# Mutating a nanobody against Giardia Spb1

The target is the rRNA methyltransferase Spb1 from *Giardia intestinalis*.

Target sequence, possibly a single domain of the protein: MDFEARNKMSLSAVEKHNATLSTIQERLKNVFPDAKLIKVIDNTPPQSIGKGAHVTLQINCSDFKGLTLIRRHRLVSAVVDDLVESNRIHAISYLLSDK

Starting nanobody, numbered sequentially along the chain: QVQLVESGGGLVQAGGSLRLSCAASGSVSTFIAVGWYRQAPGKERELVAAIYERIGKMYYADSVKGRFTISRDNAKNTVYLQMNSLKPEDTAVYYCAAKDLLFPKTYWGQGTQVTVSS

Predicted starting complex, target first:
């Protein structure tokens, strides 16, 4: 692999990481338009950039009323788990409230 | 075991319409989400539209809002994607996907080709 190809792949990894965070934010805002808070917290260690994002998804939304904690987690994960399957997300933590 | 079978793809001129169908065998009522992805040559697979069953919310990618409509017929265990005002950039293999209610498991169809000529 030549030097330019290697550099292009490294830059692409950072761009793909930032695009992943933006994609998560965009999707969550579209699915939960009435949420009072949507925050995608990037917990990715610097040395892990390119190996899948580590995120905390913080959502305060009345759509969670009447759902158990397990169901809230599954509902939110279903919005983004294709990104887990494609190795764009490595780890997800949840802070979910029905307020 | 769940199996998903897509149909309705084909060749259509720009400005035309197609309706994709995704028939599910097995227990469809256990899904948290059902939807459509597409993948053009050399591009990553992208989410096009989805129904999130528990909250009755839908997702549409910005590139298809106002032109595509996702819908479901529970009696037939079938999900539809109505695609209107098609553009050459909509050309892709379209995949149906269904997400398990409890576990992080996605069922995928084999895909159906949509080609939009100018």
């Amino acid at each position: 692999m030549d030097f330019e190809a290697r550099n292009k792949m490294s830059l692409s990894a950072v761009e793909k990481h930032n695009a992943t965070l933006s994609t998560i934010q965009e999707r969550l805002k579209n699915v939960f338009p009435d949420a009072k808070l949507i925050k995608v917290i990037d917990n990715t260690p610097p040395q892990s950039i390119g190996k899948g994002a580590h995120v905390t998804l913080q959502i305060n939304c009345s759509d969670f009323k009447g759902l158990t904690l397990i169901r809230r987690h599954r509902l939110v994960s279903a919005v983004v788990d294709d990104l887990v399957e494609s190795n764009r997300i490595h780890a997800i933590s949840y802070l979910l409230s029905d307020k | 075991q769940v199996q998903l079978v897509e149909s309705g793809g084909g060749l259509v001129q720009a400005g035309g319409s197609l309706r994709l169908s995704c028939a599910a065998s097995g227990s469809v009522s256990t899904f948290i989400a059902v939807g459509w992805y597409r993948q053009a040559p050399g591009k990553e697979r992208e989410l096009v539209a989805a129904i999130y069953e528990r909250i009755g919310k839908m997702y549409y990618a910005d590139s298809v809002k106002g032109r595509f409509t996702i819908s479901r017929d529970n009696a037939k265990n079938t999900v539809y994607l109505q695609m209107n005002s098609l553009k050459p950039e909509d050309t892709a293999v379209y995949y149906c996907a269904a997400k398990d209610l409890l576990f992080p498991k996605t069922y995928w169809g084999q895909g159906t080709q949509v080609t939009v000529s100018s």

Every structure and outcome here is computed, with binding judged from predicted interfaces rather than measured.

## Ala33→Pro and Leu101→Pro

The binder's Ala33, in CDR1, grazes target Ala78, while its Leu101, in CDR3, rests against target Arg71. With proline at both positions, the mutant ranks lower than its parent, the starting nanobody.

Pro33 still grazes Ala78, but Pro101 leaves Arg71. Hydrogen bonds from binder Tyr37 to target Asp82 and from the binder's Phe103 backbone to target Arg74 also disappear. Proline restricts the backbone, so either mutation could be distorting a loop.

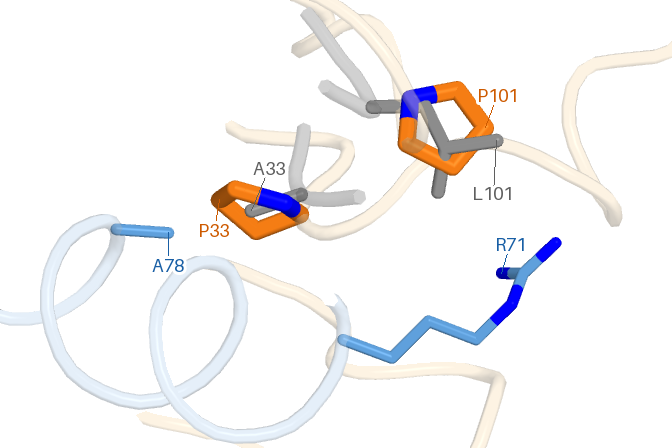
Leu101→Pro and Ala33→Pro near target Arg71 and Ala78, with old side chains gray, new ones orange and target residues blue. Throughout, dashed lines are the polar contacts of just the one model drawn; the discussion ignores those that don't recur across predictions.

## Ile55→Ala, Leu102→Phe and Pro104→Ile

Ile55, in CDR2, nestles against target Phe32 and Leu75. In CDR3, Leu102 brushes target Arg71 and Arg74, and Pro104 brushes Arg74 and Asp81. Together, the mutations are predicted to destabilize the complex severely.

No reliable pose emerges. Alanine may leave a hydrophobic gap at position 55, but the CDR3 changes could matter as much.

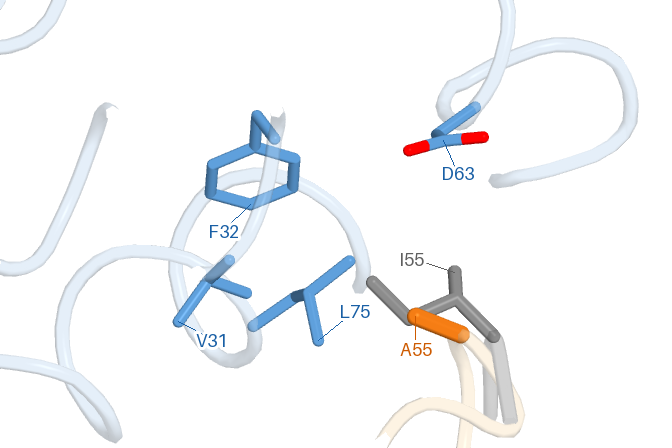
Ile55→Ala, overlaid on the parent's pose beside target Val31, Phe32, Asp63 and Leu75.

## Leu102→Asp

Binder Leu102, in glancing contact with target Arg71 and Arg74, becomes an aspartate. This mutant underperforms in silico.

Despite the nearby arginines, Asp102 finds no steady partner. Some contacts form elsewhere, but binder Ile55 leaves target Leu75, and the hydrogen bonds from binder Tyr37 and Phe103 are lost. Nearby opposite charge is apparently not enough in this loop.

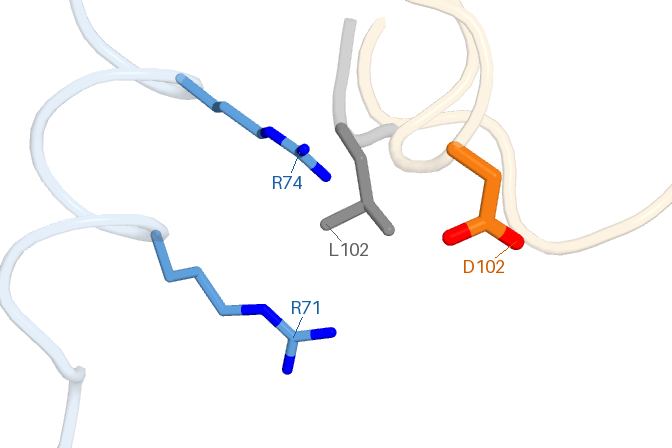
Leu102→Asp beside target Arg71 and Arg74.

## Ile55→Tyr and Phe103→Asn

Binder Ile55 touches target Phe32 and Leu75, and Phe103, in CDR3, hydrogen-bonds to target Arg74 through its backbone. Replacing both is expected to reduce affinity.

Asn103 preserves the backbone bond, while Tyr55 keeps Leu75 and trades Phe32 for target Leu67. Tyrosine may fit this patch less well, although its effect cannot be separated from that of Asn103.

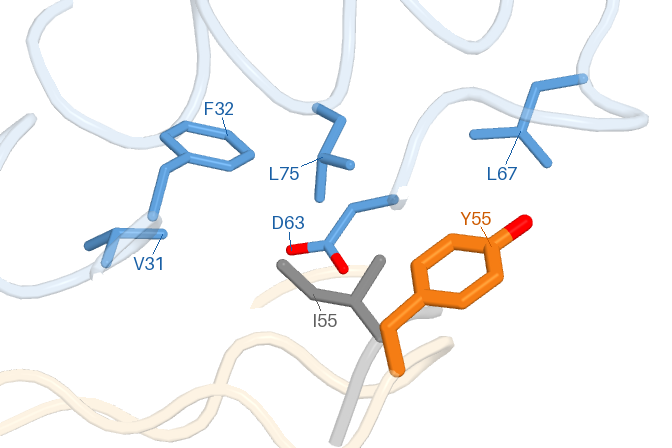
Ile55→Tyr among target Val31, Phe32, Asp63, Leu67 and Leu75.

## Asp100→Thr

Asp100, in CDR3, also makes a backbone hydrogen bond to target Arg74. With threonine there, the design ranks lower.

Thr100 has no steady target contact. Binder Leu101 takes over the bond to Arg74 but leaves target Arg71, and binder Ile32 and Ile55 both lose target Leu75. The side chain may therefore influence how the loop sits.

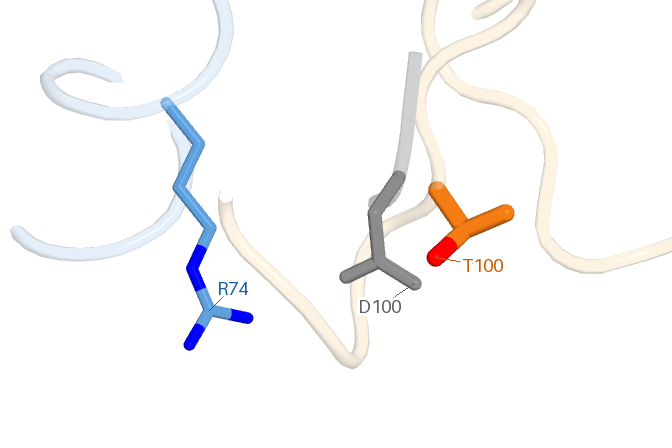
Asp100→Thr next to target Arg74.

## Ile55→Leu, Tyr59→Gln and Lys99→Gly

Binder Ile55 meets target Phe32 and Leu75. Tyr59, also in CDR2, lies across target Glu26, Arg27 and Asn30, hydrogen-bonding to Glu26. Lys99, in CDR3, touches target Ala78 and forms a salt bridge with Asp81. The triple mutant underperforms badly in silico.

It cannot be placed on the target with confidence. Losing an aromatic ring and a salt bridge together is a plausible cause, but no single mutation can be blamed.

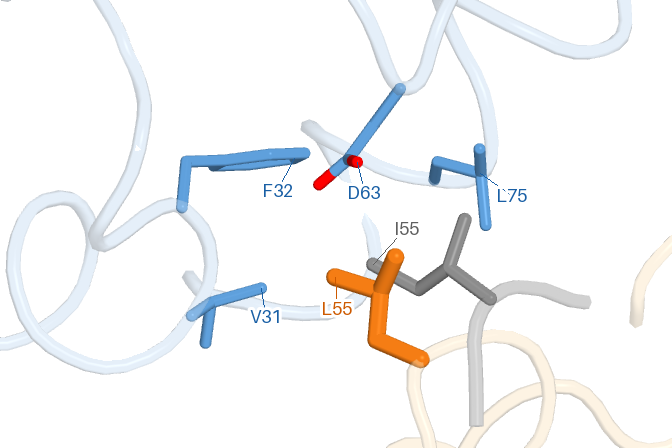
Ile55→Leu with target Val31, Phe32, Asp63 and Leu75.

## Thr106→Ser

Thr106, late in CDR3, hydrogen-bonds to target Glu85. Serine, which keeps the hydroxyl and drops a methyl group, is predicted to destabilize the complex.

The pose is too uncertain for contacts to explain why. Threonine's branching may help hold the local backbone in shape.

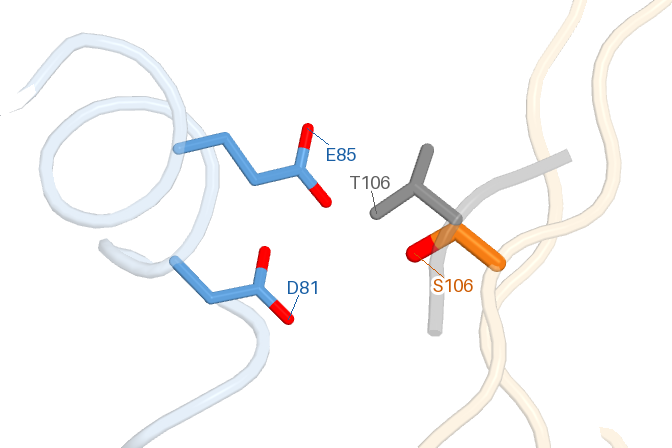
Thr106→Ser near target Asp81 and Glu85.

## Lys57→Ile

Lys57, in CDR2, only skims target Val31, Pro33, Asp34 and Asp63. An isoleucine here is expected to reduce affinity sharply.

No dependable binding pose results. With those aspartates nearby, the lysine's positive charge may contribute more than its light contacts suggest.

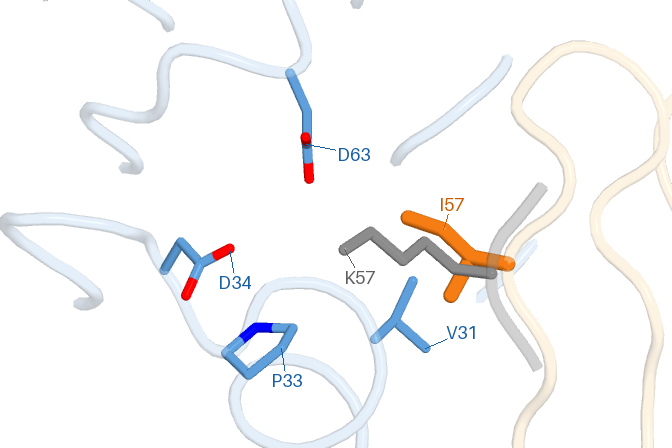
Lys57→Ile, overlaid on the parent's pose near target Val31, Pro33, Asp34 and Asp63.

## Tyr52→Phe

The ring of Tyr52, in CDR2, sits against target Val31, Ala78 and Val79. Without its hydroxyl, the mutant outperforms the parent in silico.

Phe52 retains those contacts and adds target Leu75. These neighbors are all nonpolar, so they probably suit a plain ring better than one carrying a polar group. This mutant becomes the parent.

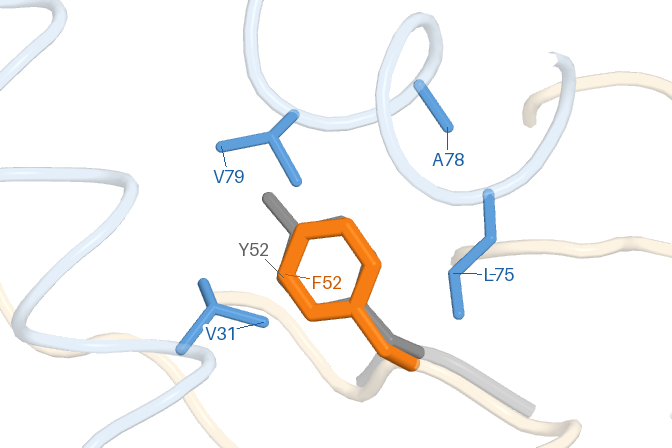
Tyr52→Phe among target Val31, Leu75, Ala78 and Val79.

## Leu101→Asp and Leu102→Asp

In the new parent, binder Leu101 and Leu102 both lean on target Arg71. Turning both into aspartates is predicted to stabilize the complex.

Each forms a salt bridge with Arg71, and Asp101 also packs against it and adds a backbone hydrogen bond. Charge pairing is the likely benefit. Since Leu102→Asp alone ranks lower on the starting design, Asp101 may supply the gain or help position its neighbor. Both mutations carry forward.

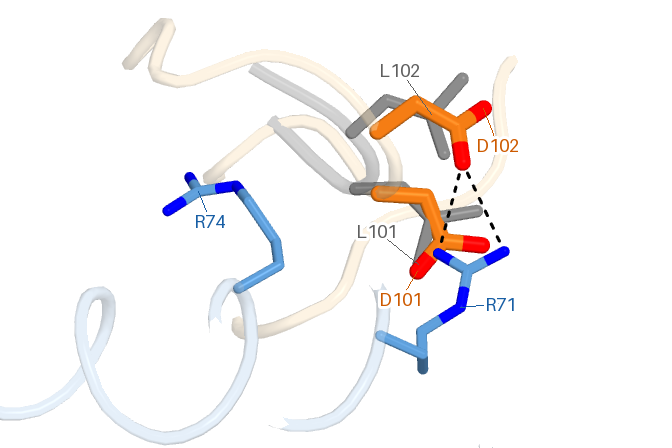
Leu101→Asp and Leu102→Asp beside target Arg71 and Arg74.

## Arg54→Asp, Lys57→His and Phe103→Asp

Arg54, in CDR2, touches target Arg71 despite their like charges. Binder Lys57 now has a salt bridge to target Asp34, and the binder's Phe103 backbone bonds to target Arg74. The combined mutant ranks below the parent.

Asp54 pairs with Arg71, but binder Asp102 loses its own bridge there. His57 exchanges Asp34 for target Pro33 and the Val31 backbone, and Asp103 makes no lasting contact. The acids may be competing for one arginine, or the loss of charge at position 57 may dominate.

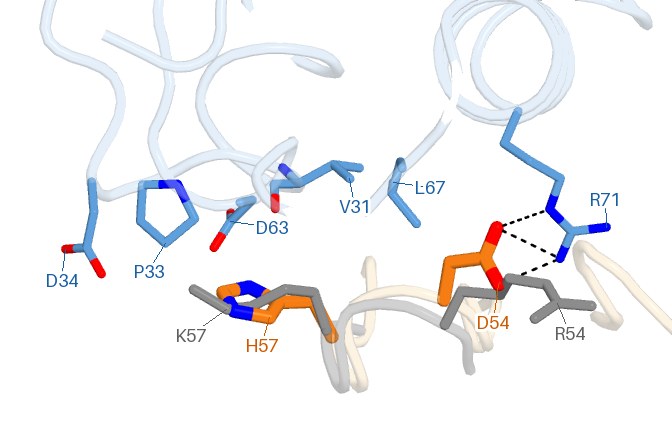
Lys57→His and Arg54→Asp with target Val31, Pro33, Asp34, Asp63, Leu67 and Arg71.

## Asp101→Tyr

Binder Asp101 engages target Arg71 through packing, a backbone hydrogen bond and a salt bridge. Substituting tyrosine is expected to reduce affinity greatly.

Tyr101 still touches Arg71, and its backbone bonds to target Arg74, but the salt bridge is gone. This single change suggests that negative charge matters more here than bulk.

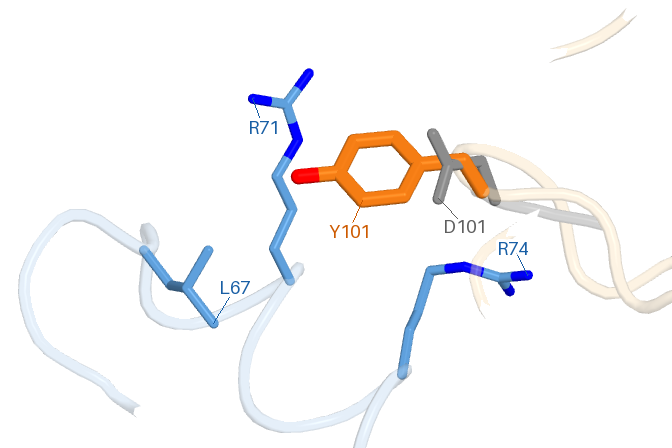
Asp101→Tyr near target Leu67, Arg71 and Arg74.

## Ile32→Asp and Tyr59→Gln

Ile32, in CDR1, contacts target Arg74 and Leu75, while binder Tyr59 now spans target Arg27, Asn30 and Val31. The double mutant ranks far lower.

Its position on the target is unresolved. A charge beside Leu75 could be costly, as could removing the ring at position 59.

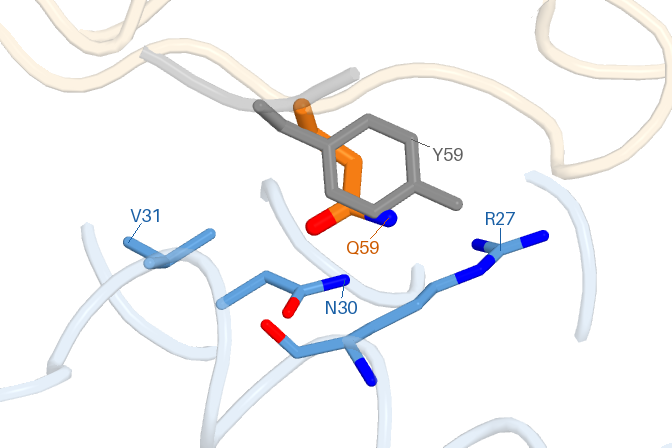
Tyr59→Gln from the double mutant, with target Arg27, Asn30 and Val31.

## Tyr59→Gln

Here binder Tyr59, lying over target Arg27, Asn30 and Val31, is the only residue changed. Glutamine is predicted to destabilize the complex substantially.

Gln59 keeps Arg27 and hydrogen-bonds to the backbone of target Val79, but loses Asn30 and Val31. The backbone of binder Tyr60 also loses its bond to Asn30. A flexible amide seems a poor substitute for the broad ring.

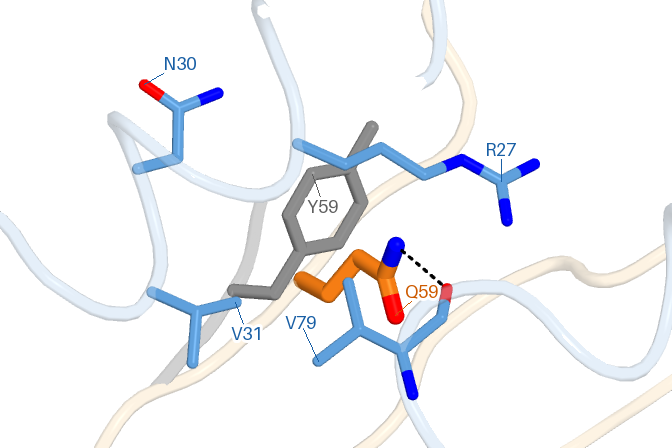
Tyr59→Gln with target Arg27, Asn30, Val31 and Val79.

## Tyr59→Ile

The same binder tyrosine, covering target Arg27, Asn30 and Val31, becomes a branched hydrophobic residue. The mutant underperforms in silico by a wide margin.

Ile59 retains only Arg27. Binder Phe52 also loses target Leu75, and binder Ile55 loses target Phe32 and Asp63. Hydrophobicity alone appears insufficient, and both replacements point to tyrosine's size and flat shape.

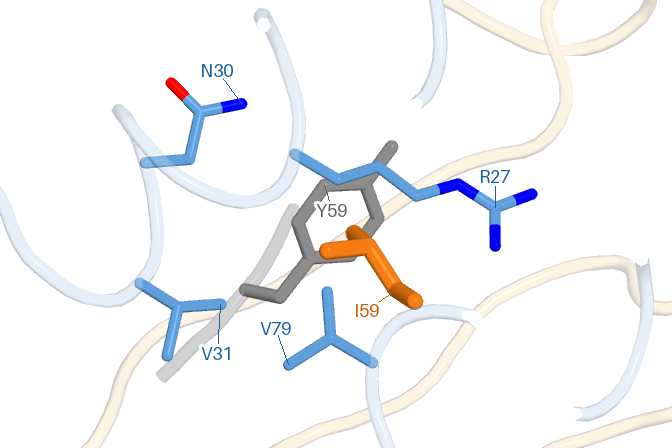
Tyr59→Ile with target Arg27, Asn30, Val31 and Val79.

## Lys57→Arg

Binder Lys57 forms a salt bridge with target Asp34. Arginine, which carries the same charge, is expected to enhance affinity.

Arg57 bridges to both Asp34 and Asp63 on the target and rests against Pro33. Elsewhere, binder Lys99 gains a hydrogen bond to target Ser77. Arginine's longer reach and broad charged tip probably suit this acidic region, and the mutation joins the parent.

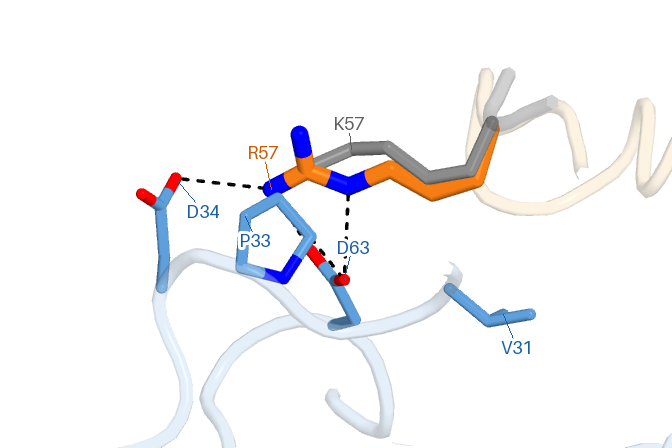
Lys57→Arg beside target Val31, Pro33, Asp34 and Asp63.

## Arg54→Ala, Asp100→Thr and Lys105→Pro

Binder Arg54 touches target Leu67 and sits close to the like-charged Arg71. In CDR3, Asp100 and Lys105 both make backbone hydrogen bonds to target Arg74. With all three replaced, the mutant ranks higher and is kept.

Ala54 only grazes the target, Thr100 holds the backbone bond, and Pro105 rests against Arg74. Binder Ile32 gains contact with Arg71, while binder Arg57 loses target Asp34. Removing positive charge near the target's arginines may help, but no mutation can be credited individually. Asp100→Thr alone ranks lower on the starting design, so it may be helpful here or merely tolerated.

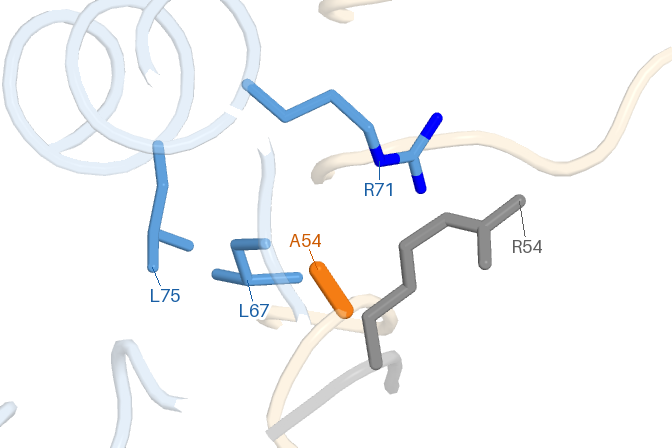
Arg54→Ala near target Leu67, Arg71 and Leu75.

## The final design and what the target favors

The best design carries Tyr52→Phe, Arg54→Ala, Lys57→Arg, Asp100→Thr, Leu101→Asp, Leu102→Asp and Lys105→Pro. It ranks far higher than the starting nanobody, and its interface is predicted with confidence.

Final sequence: QVQLVESGGGLVQAGGSLRLSCAASGSVSTFIAVGWYRQAPGKERELVAAIFEAIGRMYYADSVKGRFTISRDNAKNTVYLQMNSLKPEDTAVYYCAAKTDDFPPTYWGQGTQVTVSS

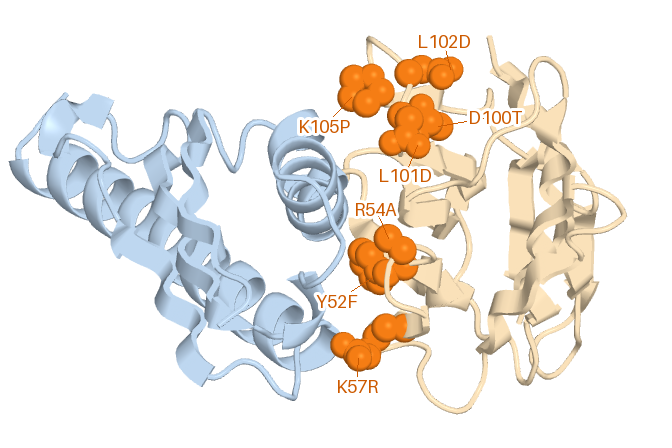
The final complex, with the target pale blue, the binder pale orange and side chains that differ from the start shown as orange spheres.

The predictions favor a nonpolar center, with binder Ile32, Phe52 and Ile55 gathered around target Leu75. Phenylalanine is preferred to tyrosine at position 52, where the ring also meets target Val31, Ala78 and Val79. Alongside, binder Tyr59 covers target Arg27, Asn30 and Val31 as neither glutamine nor isoleucine does.

Around that center, they favor complementary charges: arginine at binder position 57 facing target Asp63, and aspartate at 101 facing target Arg71. Binder Lys99 pairs with target Asp81, and framework Glu44 with target Lys16 and Arg88, though neither is tested alone. Target Arg74 takes hydrogen bonds from the binder's backbone at positions 100 to 102, so CDR3's shape probably matters too.

The predictions disfavor replacing Tyr59 with a smaller side chain, removing the charge at binder position 57 or 101, and trimming Thr106 to serine. Nor do they reward every acid placed near the target's arginines: added charge appears to be favored only where the loop can present it to an available partner.